# Side-chain substitutions in a minibinder against a DUF2190 family protein

The site on this DUF2190 family protein from Hyphomicrobiales posed a mixed chemical problem: a binder had to cover hydrophobic side chains on strands and loops while accommodating charged and polar groups among them. All structures and binding changes described here were computational predictions rather than experimental observations.

Target sequence: MAVVTKYARSYKDPANVALPPAAFVEGRVRAITTGPIAVANGNDIGSVIYLGKIPSSAIILPMSTLYHSAITGLSDFDIGIARDGAVVDANVLADGLTLAAAGSKNVIAALATGSMGKRLYEVLGLANDPGCEYDLVGTFNAAATADGTIEAFILYAKK

Starting binder, 87 residues: YYFLYYDNVKEIYEDEKEIFKLLIKFLLKNVKSEKKRNKILQLMNEFFQKLDQLYQKYKDKKFSEKIMLKYNDLIFYYFEKLQKIIQ

Here is the predicted structure of the unmutated complex.
Amino acid sequence: MAVVTKYARSYKDPANVALPPAAFVEGRVRAITTGPIAVANGNDIGSVIYLGKIPSSAIILPMSTLYHSAITGLSDFDIGIARDGAVVDANVLADGLTLAAAGSKNVIAALATGSMGKRLYEVLGLANDPGCEYDLVGTFNAAATADGTIEAFILYAKK
Amino acid sequence: YYFLYYDNVKEIYEDEKEIFKLLIKFLLKNVKSEKKRNKILQLMNEFFQKLDQLYQKYKDKKFSEKIMLKYNDLIFYYFEKLQKIIQ
Repeated sequence: MAVVTKYARSYKDPANVALPPAAFVEGRVRAITTGPIAVANGNDIGSVIYLGKIPSSAIILPMSTLYHSAITGLSDFDIGIARDGAVVDANVLADGLTLAAAGSKNVIAALATGSMGKRLYEVLGLANDPGCEYDLVGTFNAAATADGTIEAFILYAKK
Repeated sequence: YYFLYYDNVKEIYEDEKEIFKLLIKFLLKNVKSEKKRNKILQLMNEFFQKLDQLYQKYKDKKFSEKIMLKYNDLIFYYFEKLQKIIQ
């Protein structure tokens, strides 16, 4: 069993960050495609998958989707926010997802209706925008007992 | 309630075309059901046609919040329809 940290291709390969190069005015839409991220049999509780960097002022849109193969054993997977290499809130975006059978997941499944349309710093309960970048992360709360893949499309507006 | 801000009609048109093309590519890679894939394609053809129609209607008019609202309504209508298919 190993606790691992994995990063989506969007952290290393600009081609996986689907942005027009034009200067962005407030509220424009951006997308992150992670590409396939390998999960290995034995990846243990506490493993973290880094999905992409998103500004603290961003609003994640509801079409944001995570697809995955059947990852046996991975019955508890959270999606949340990290900053500067440390998880800030592991389950604020999605809580207790099971990836054990192949399927798709809503990246923001845990956001209450009243929190839809909030900026990420507001989702975290901050009164003021810290002006930083957050990392969207997936955290294992159960061990994978089979190999598999995770791939996400994260759609957001920056205002 | 979601609201996307843009500076002009061309920006909305170009950005949303690119975003939905990327979204289609992602969905068709991952959605395996032929029935769902065909429905996604049908919805996207409808979306691009309506997006083109709004662009032709407003490209030469003074940009306003009313125009932004029409685009927002179109964009989020198709996001919702796609979400229902992939659930």

Each candidate carried substitutions in the binder and was compared with the reference, the best design up to that point.

## Candidate 1

The helix 1 substitution p.Phe26Trp was predicted to impair binding. Phe26 had rested against target Thr65, Tyr67, Glu151, Ala152 and Phe153. Tryptophan kept these partners, reached target Thr33 and hydrogen-bonded to Glu151, but binder Lys29 stopped packing against that glutamate. The larger ring may have disturbed its surroundings.

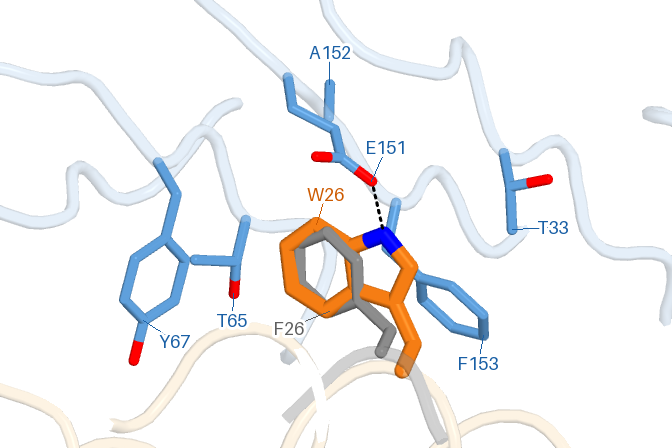
Binder p.Phe26Trp beside target Tyr67, Glu151 and Phe153, with the old side chain gray, the new one orange and target residues blue. Only one of the repeated predictions is pictured each time, with dashes for its possible hydrogen bonds; the description keeps to bonds found in a majority of the models.

## Candidate 2

Together, p.Tyr6Gly, p.Ile75Leu and p.Phe76Tyr were inferior by the score. Glycine gave up most of the loop contact between Tyr6 and target Arg28. In helix 3, position 76 shifted from target Leu61 to Pro62, while neither residue at 75 engaged the target steadily. No single cause was isolated.

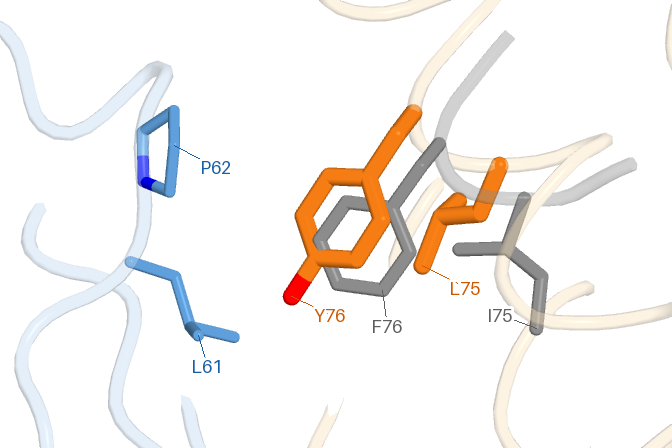
Binder p.Phe76Tyr and p.Ile75Leu with target Leu61 and Pro62.

## Candidate 3

With p.Leu4Ile, p.Phe26Glu and p.Leu27Val, predicted affinity decreased sharply, and no reliable complex emerged. Leu4 had touched target Val29 and Leu61, whereas Leu27 only grazed target Tyr67. Replacing the Phe26 ring with a carboxylate near target Glu151 was a plausible, unproven cause.

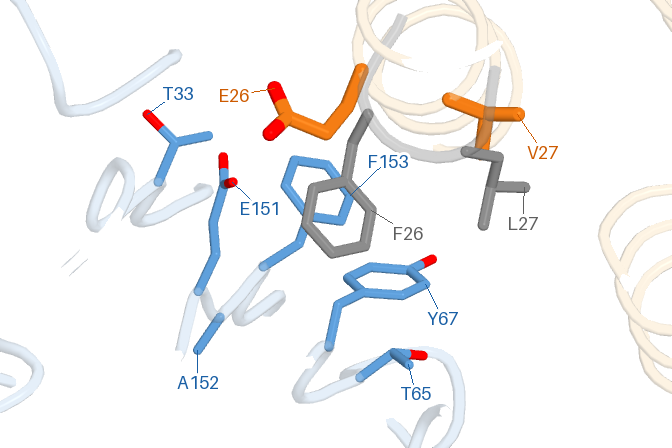
Binder p.Phe26Glu and p.Leu27Val with target Tyr67, Glu151 and Phe153.

## Candidate 4

On its own, p.Phe26Met was disfavored by the calculation. Methionine retained target Tyr67, Glu151 and Phe153 but lost Thr65 and Ala152, and the binder shifted. This patch apparently suited a flat, medium-sized ring better than a flexible chain or a larger ring.

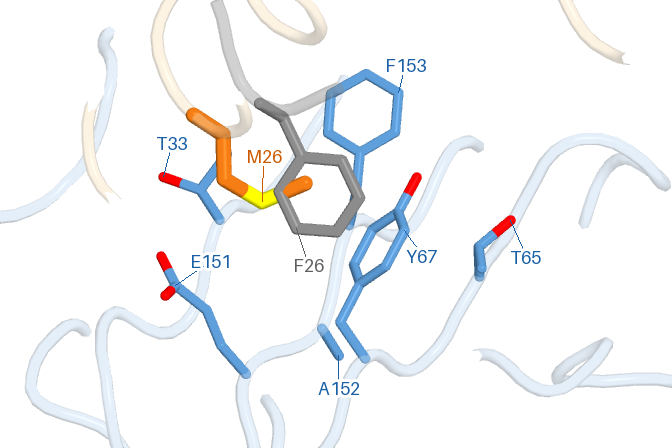
Binder p.Phe26Met with target Thr65, Tyr67, Ala152 and Phe153.

## Candidate 5

The combination of p.Leu22Glu, p.Phe79Tyr and p.Ile86Val increased predicted affinity and became the reference. Position 22 in helix 1 lost target Ala18 but kept Phe153. In helix 3, Tyr79 preserved contact with target Met63 and Leu155, while Val86 released Met63 but kept the backbone hydrogen bond to target Ser104. Binder Gln87 gained hydrogen bonds to the backbone of target Pro62 and Ser64, which may have contributed.

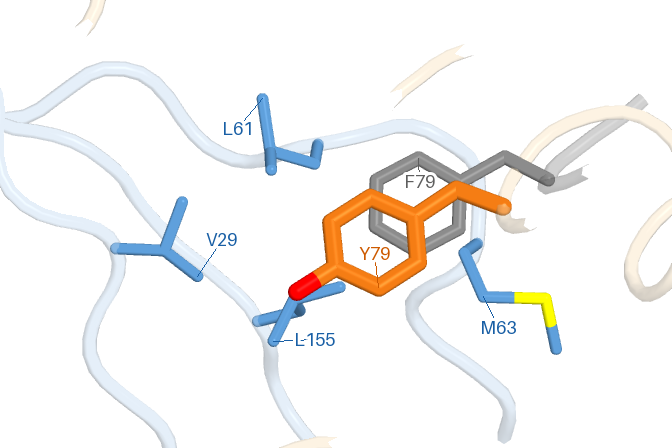
Binder p.Phe79Tyr with target Val29, Leu61, Met63 and Leu155.

## Candidate 6

Predicted affinity was essentially unchanged by p.Lys21Arg, which was not retained. Neither side chain at this helix 1 position made lasting contact with the target, consistent with a neutral exchange of positive charges.

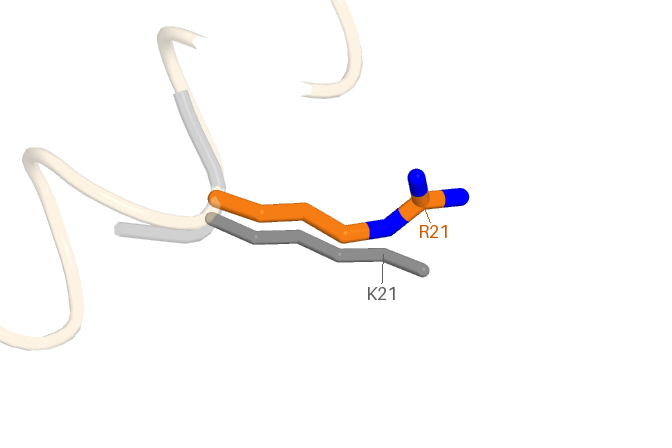
Binder p.Lys21Arg, with no target residue near enough to draw.

## Candidate 7

A candidate bearing p.Phe3Tyr, p.Leu23Met and p.Tyr79Phe was comparable by the score, so the reference stood. Position 3 lost a marginal contact with target Gly27. Met23, like leucine, lay against target Met63 and Phe153, and Phe79 added target Val29 and Leu61 to its partners. The Tyr79 hydroxyl appeared dispensable, at least in this combination.

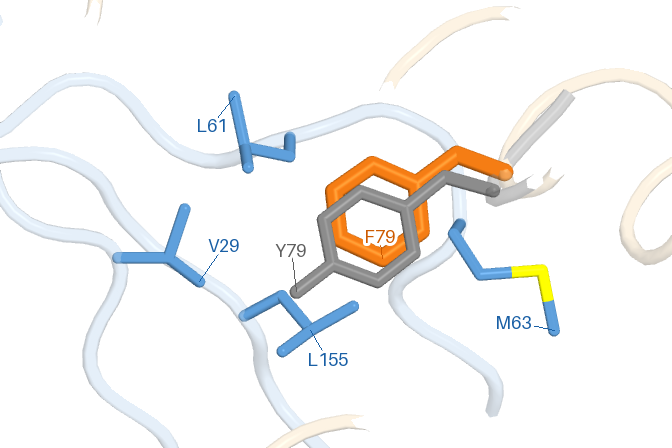
Binder p.Tyr79Phe with target Val29, Leu61, Met63 and Leu155.

## Candidate 8

Introducing p.Leu4Ser, p.Leu23Phe and p.Asn30Met was predicted to impair binding severely, leaving no trustworthy pose. The original residues had contacted target Val29, the Met63 and Phe153 pair, and Tyr67, respectively. Lost hydrophobic surface at position 4 or crowding at 23 could have been responsible.

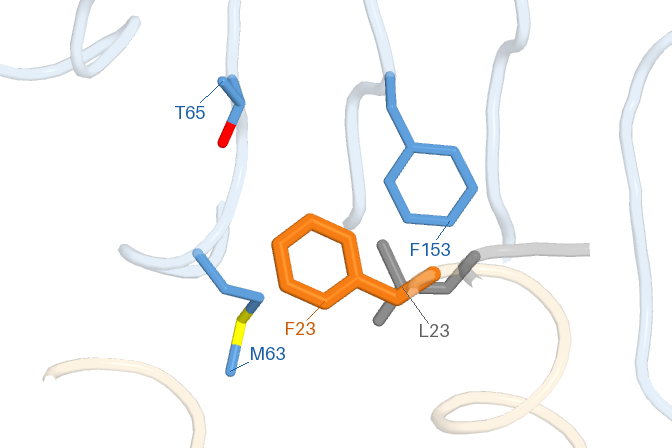
Binder p.Leu23Phe with target Met63, Thr65 and Phe153.

## Candidate 9

The C-terminal substitution p.Gln87Asn was expected to give a much weaker binder. Glutamine had hydrogen-bonded to target Thr65, Asn106 and the backbone of Pro62 and Ser64. Asparagine only brushed this region, presumably because its amide, on a chain one methylene shorter, could not reach the same partners.

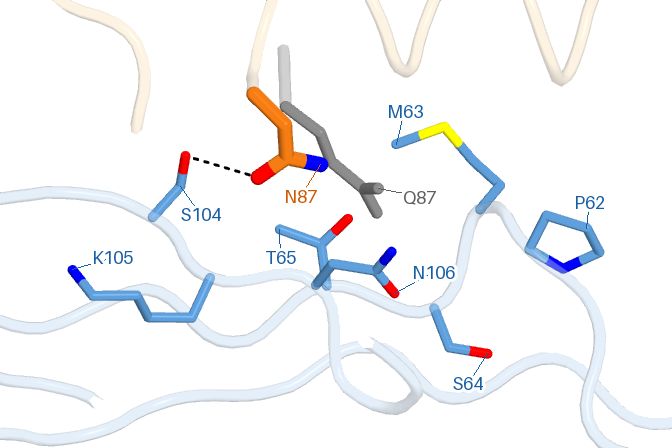
Binder p.Gln87Asn with target Pro62, Ser64, Thr65 and Asn106.

## Candidate 10

The calculation strongly disfavored p.Glu22Ala, p.Asn30Gln and p.Tyr79Lys together, and could not place the binder with confidence. Glu22 had met target Phe153, and Asn30 target Tyr67. Substituting a charge for the ring that covered hydrophobic target Met63 and Leu155 was a likely liability, though not tested alone.

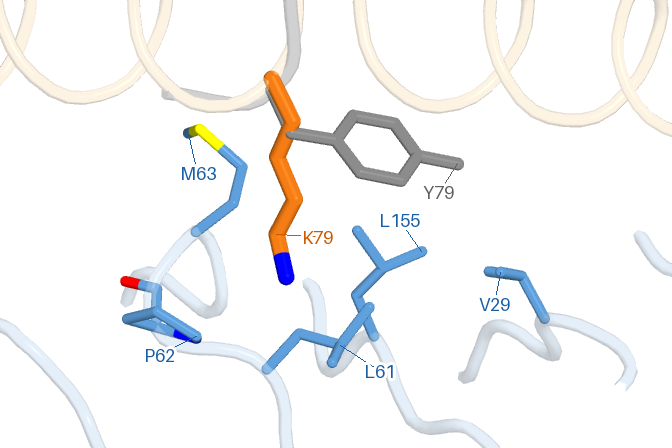
Binder p.Tyr79Lys, overlaid on the reference pose, with target Leu61, Met63 and Leu155.

## Candidate 11

The loop substitution p.Tyr6Phe was superior by the score and was carried forward. Tyrosine had leaned on target Arg28 and hydrogen-bonded to the backbone of target Val29, whereas phenylalanine merely skimmed target Arg30. These diminished contacts did not explain the gain.

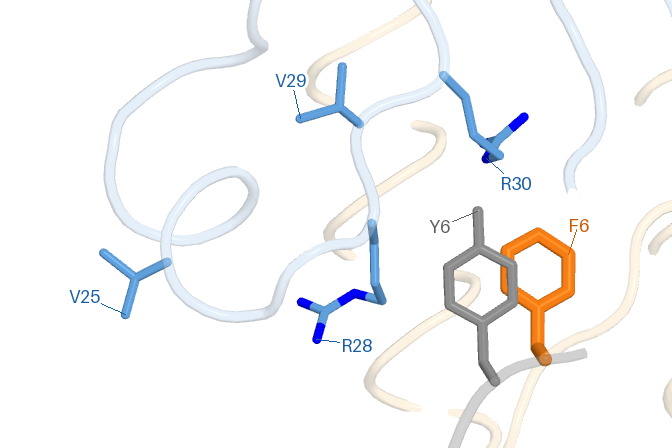
Binder p.Tyr6Phe with target Arg28, Val29 and Arg30.

## Candidate 12

Jointly, p.Leu4Ile, p.Lys29Arg and p.Asn30His were predicted to improve binding, giving a new reference. Position 4 moved from target Ala157 to Arg30. Arg29 maintained the lysine's salt bridge with target Glu151, while His30 kept target Tyr67 and added a hydrogen bond to Glu151. Fuller pairing of that carboxylate may have helped, but the contributions were not separated.

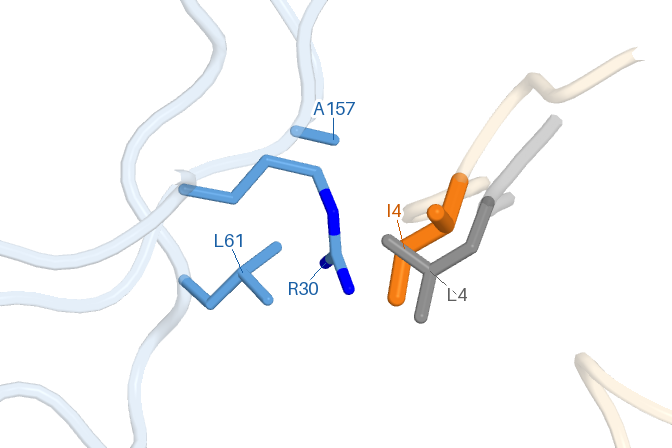
Binder p.Leu4Ile with target Arg30, Leu61 and Ala157.

## Candidate 13

Predicted affinity decreased with p.Gln83Met in helix 3. Both side chains contacted target Pro62 and Met63, so the local packing offered no explanation. Elsewhere, binder Tyr2, Glu22 and Leu23 lost target Met116, Leu19 and Met63, respectively, suggesting an indirect effect.

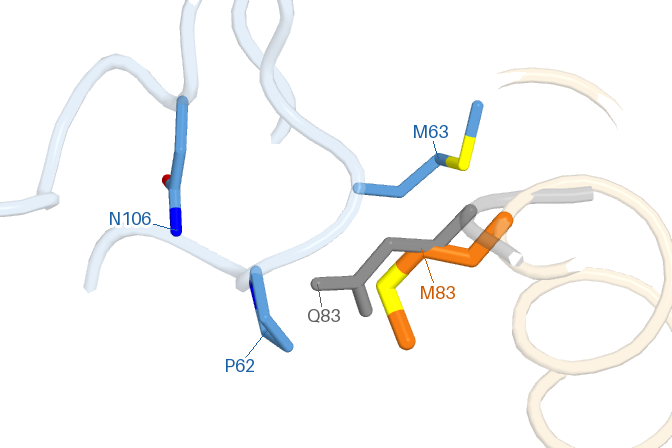
Binder p.Gln83Met with target Pro62, Met63 and Asn106.

## Candidate 14

The candidate with p.Ile4Val, p.Tyr5Gly and p.Leu27Ile was markedly inferior by the score. Val4 lost target Arg30, and Ile27 lost target Met63. Gly5 formed a backbone hydrogen bond with target Gly27, where tyrosine had only grazed target Lys158 and Lys159. The binder moved, and its Glu16 salt bridge to target Arg30 broke. Smaller loop residues may have loosened the fit.

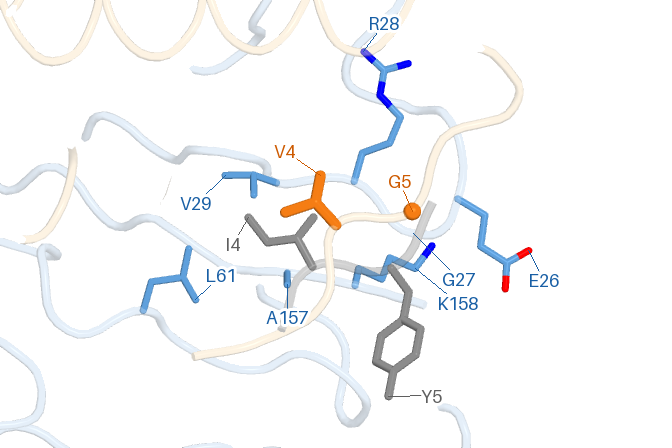
Binder p.Ile4Val and p.Tyr5Gly with target Gly27, Arg28, Val29 and Lys158.

## Candidate 15

In the updated reference, p.Gln87Asn was again predicted to impair binding. The glutamine's hydrogen bonds to target Pro62, Ser64 and Thr65 disappeared, as did the bond from binder Val86 to target Ser104. Binder Gln83 picked up the Pro62 backbone, apparently without compensating for the shorter terminal side chain.

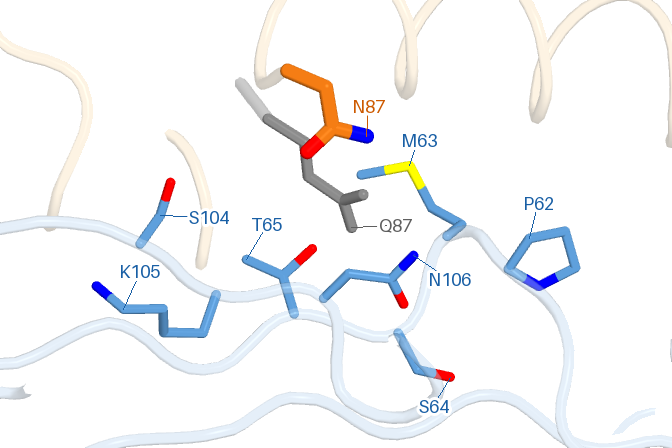
Binder p.Gln87Asn with target Pro62, Ser64, Thr65 and Ser104.

## Candidate 16

Combining p.His30Lys, p.Val86Gln and p.Gln87Trp greatly decreased predicted affinity. In an altered pose, Lys30 formed a salt bridge with target Glu151 but lost Tyr67, which Trp87 now touched. Positions 86 and 87 both forfeited their hydrogen bonds, a probable cost given the asparagine results.

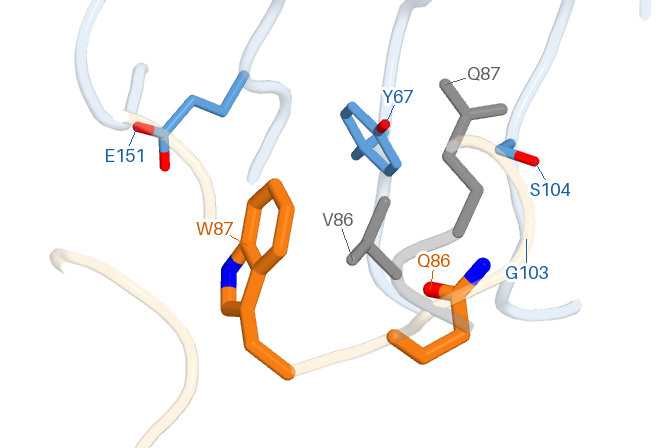
Binder p.Gln87Trp and p.Val86Gln with target Tyr67, Ser104 and Glu151, the reference binder overlaid on the new pose.

## Candidate 17

With p.Tyr2His, p.Phe6Gly and p.Phe76Tyr, the design was expected to be a weaker binder. Loop residue Tyr2 had covered target Ile59, Leu61, Pro62, Met116 and Gly117, but histidine held none of them, and the pose changed. Position 6 remained without stable contact, while Tyr76 kept target Leu61 and added Val29. The smaller, more polar ring at position 2 was one possible cause.

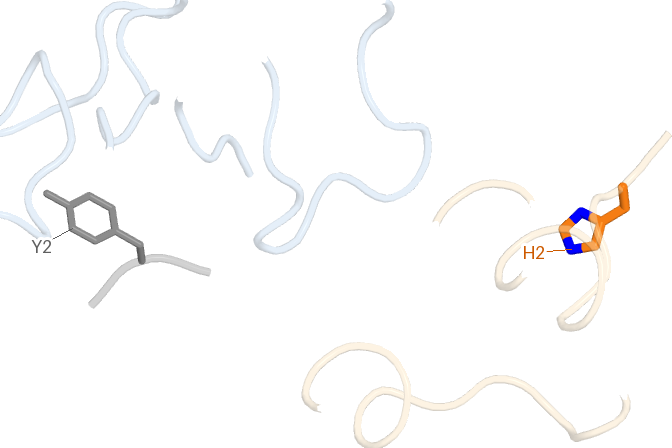
Binder p.Tyr2His, with the reference binder overlaid on the new pose and no target residue near enough to draw.

## Candidate 18

The substitutions p.Tyr2Arg, p.Glu18Met and p.Glu22Ile were heavily disfavored by the calculation. Arg2 left the largely nonpolar patch and lay near target Arg119, where repulsion was possible. Met18 preserved contact with target Pro20, but Ile22 lost target Leu19 and scarcely reached Phe153. The binder was displaced, and no substitution could be blamed alone.

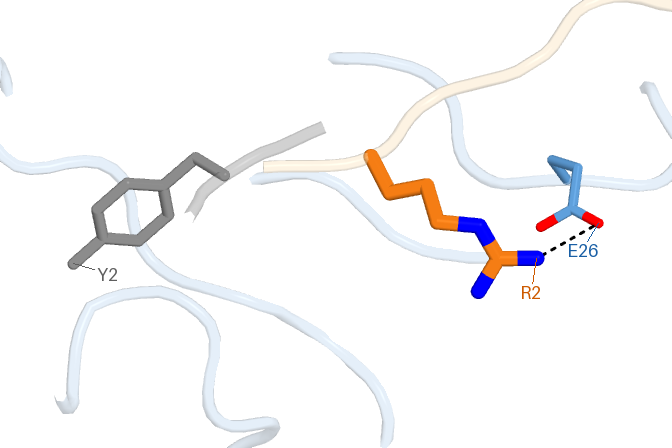
Binder p.Tyr2Arg with target Glu26, the reference binder overlaid on the new pose.

## Final design and requirements of the site

Candidate 12 was the best design, far superior to the start by the score and with a confidently predicted interface. It carried p.Leu4Ile, p.Tyr6Phe, p.Leu22Glu, p.Lys29Arg, p.Asn30His, p.Phe79Tyr and p.Ile86Val.

Final binder: YYFIYFDNVKEIYEDEKEIFKELIKFLLRHVKSEKKRNKILQLMNEFFQKLDQLYQKYKDKKFSEKIMLKYNDLIFYYYEKLQKIVQ

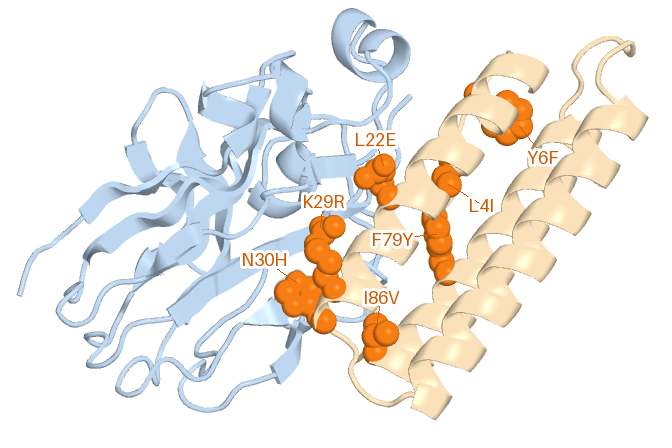
The final complex, with the target pale blue, the binder pale orange and side chains differing from the start as orange spheres.

The clearest predicted preferences were for phenylalanine at binder position 26, against target Tyr67 and Phe153, and glutamine at 87, long enough to hydrogen-bond with the backbone of target Pro62 and Ser64. Single substitutions also favored glutamine over methionine at 83 and phenylalanine over tyrosine at 6.

Evidence from combined substitutions was less direct. It favored tyrosine at binder position 2 over target Leu61 and Pro62, leucine or methionine at 23, and an aromatic ring at 79 against target Met63 and Leu155. In the best model, binder Arg29 and His30 paired with target Glu151, while binder Glu11, Asp15 and Glu16 complemented target Arg28 and Arg30.

The predictions argued against resizing the side chains at 26 and 87 and, more tentatively, against shrinking position 4 or placing charges at 2, 26 or 79.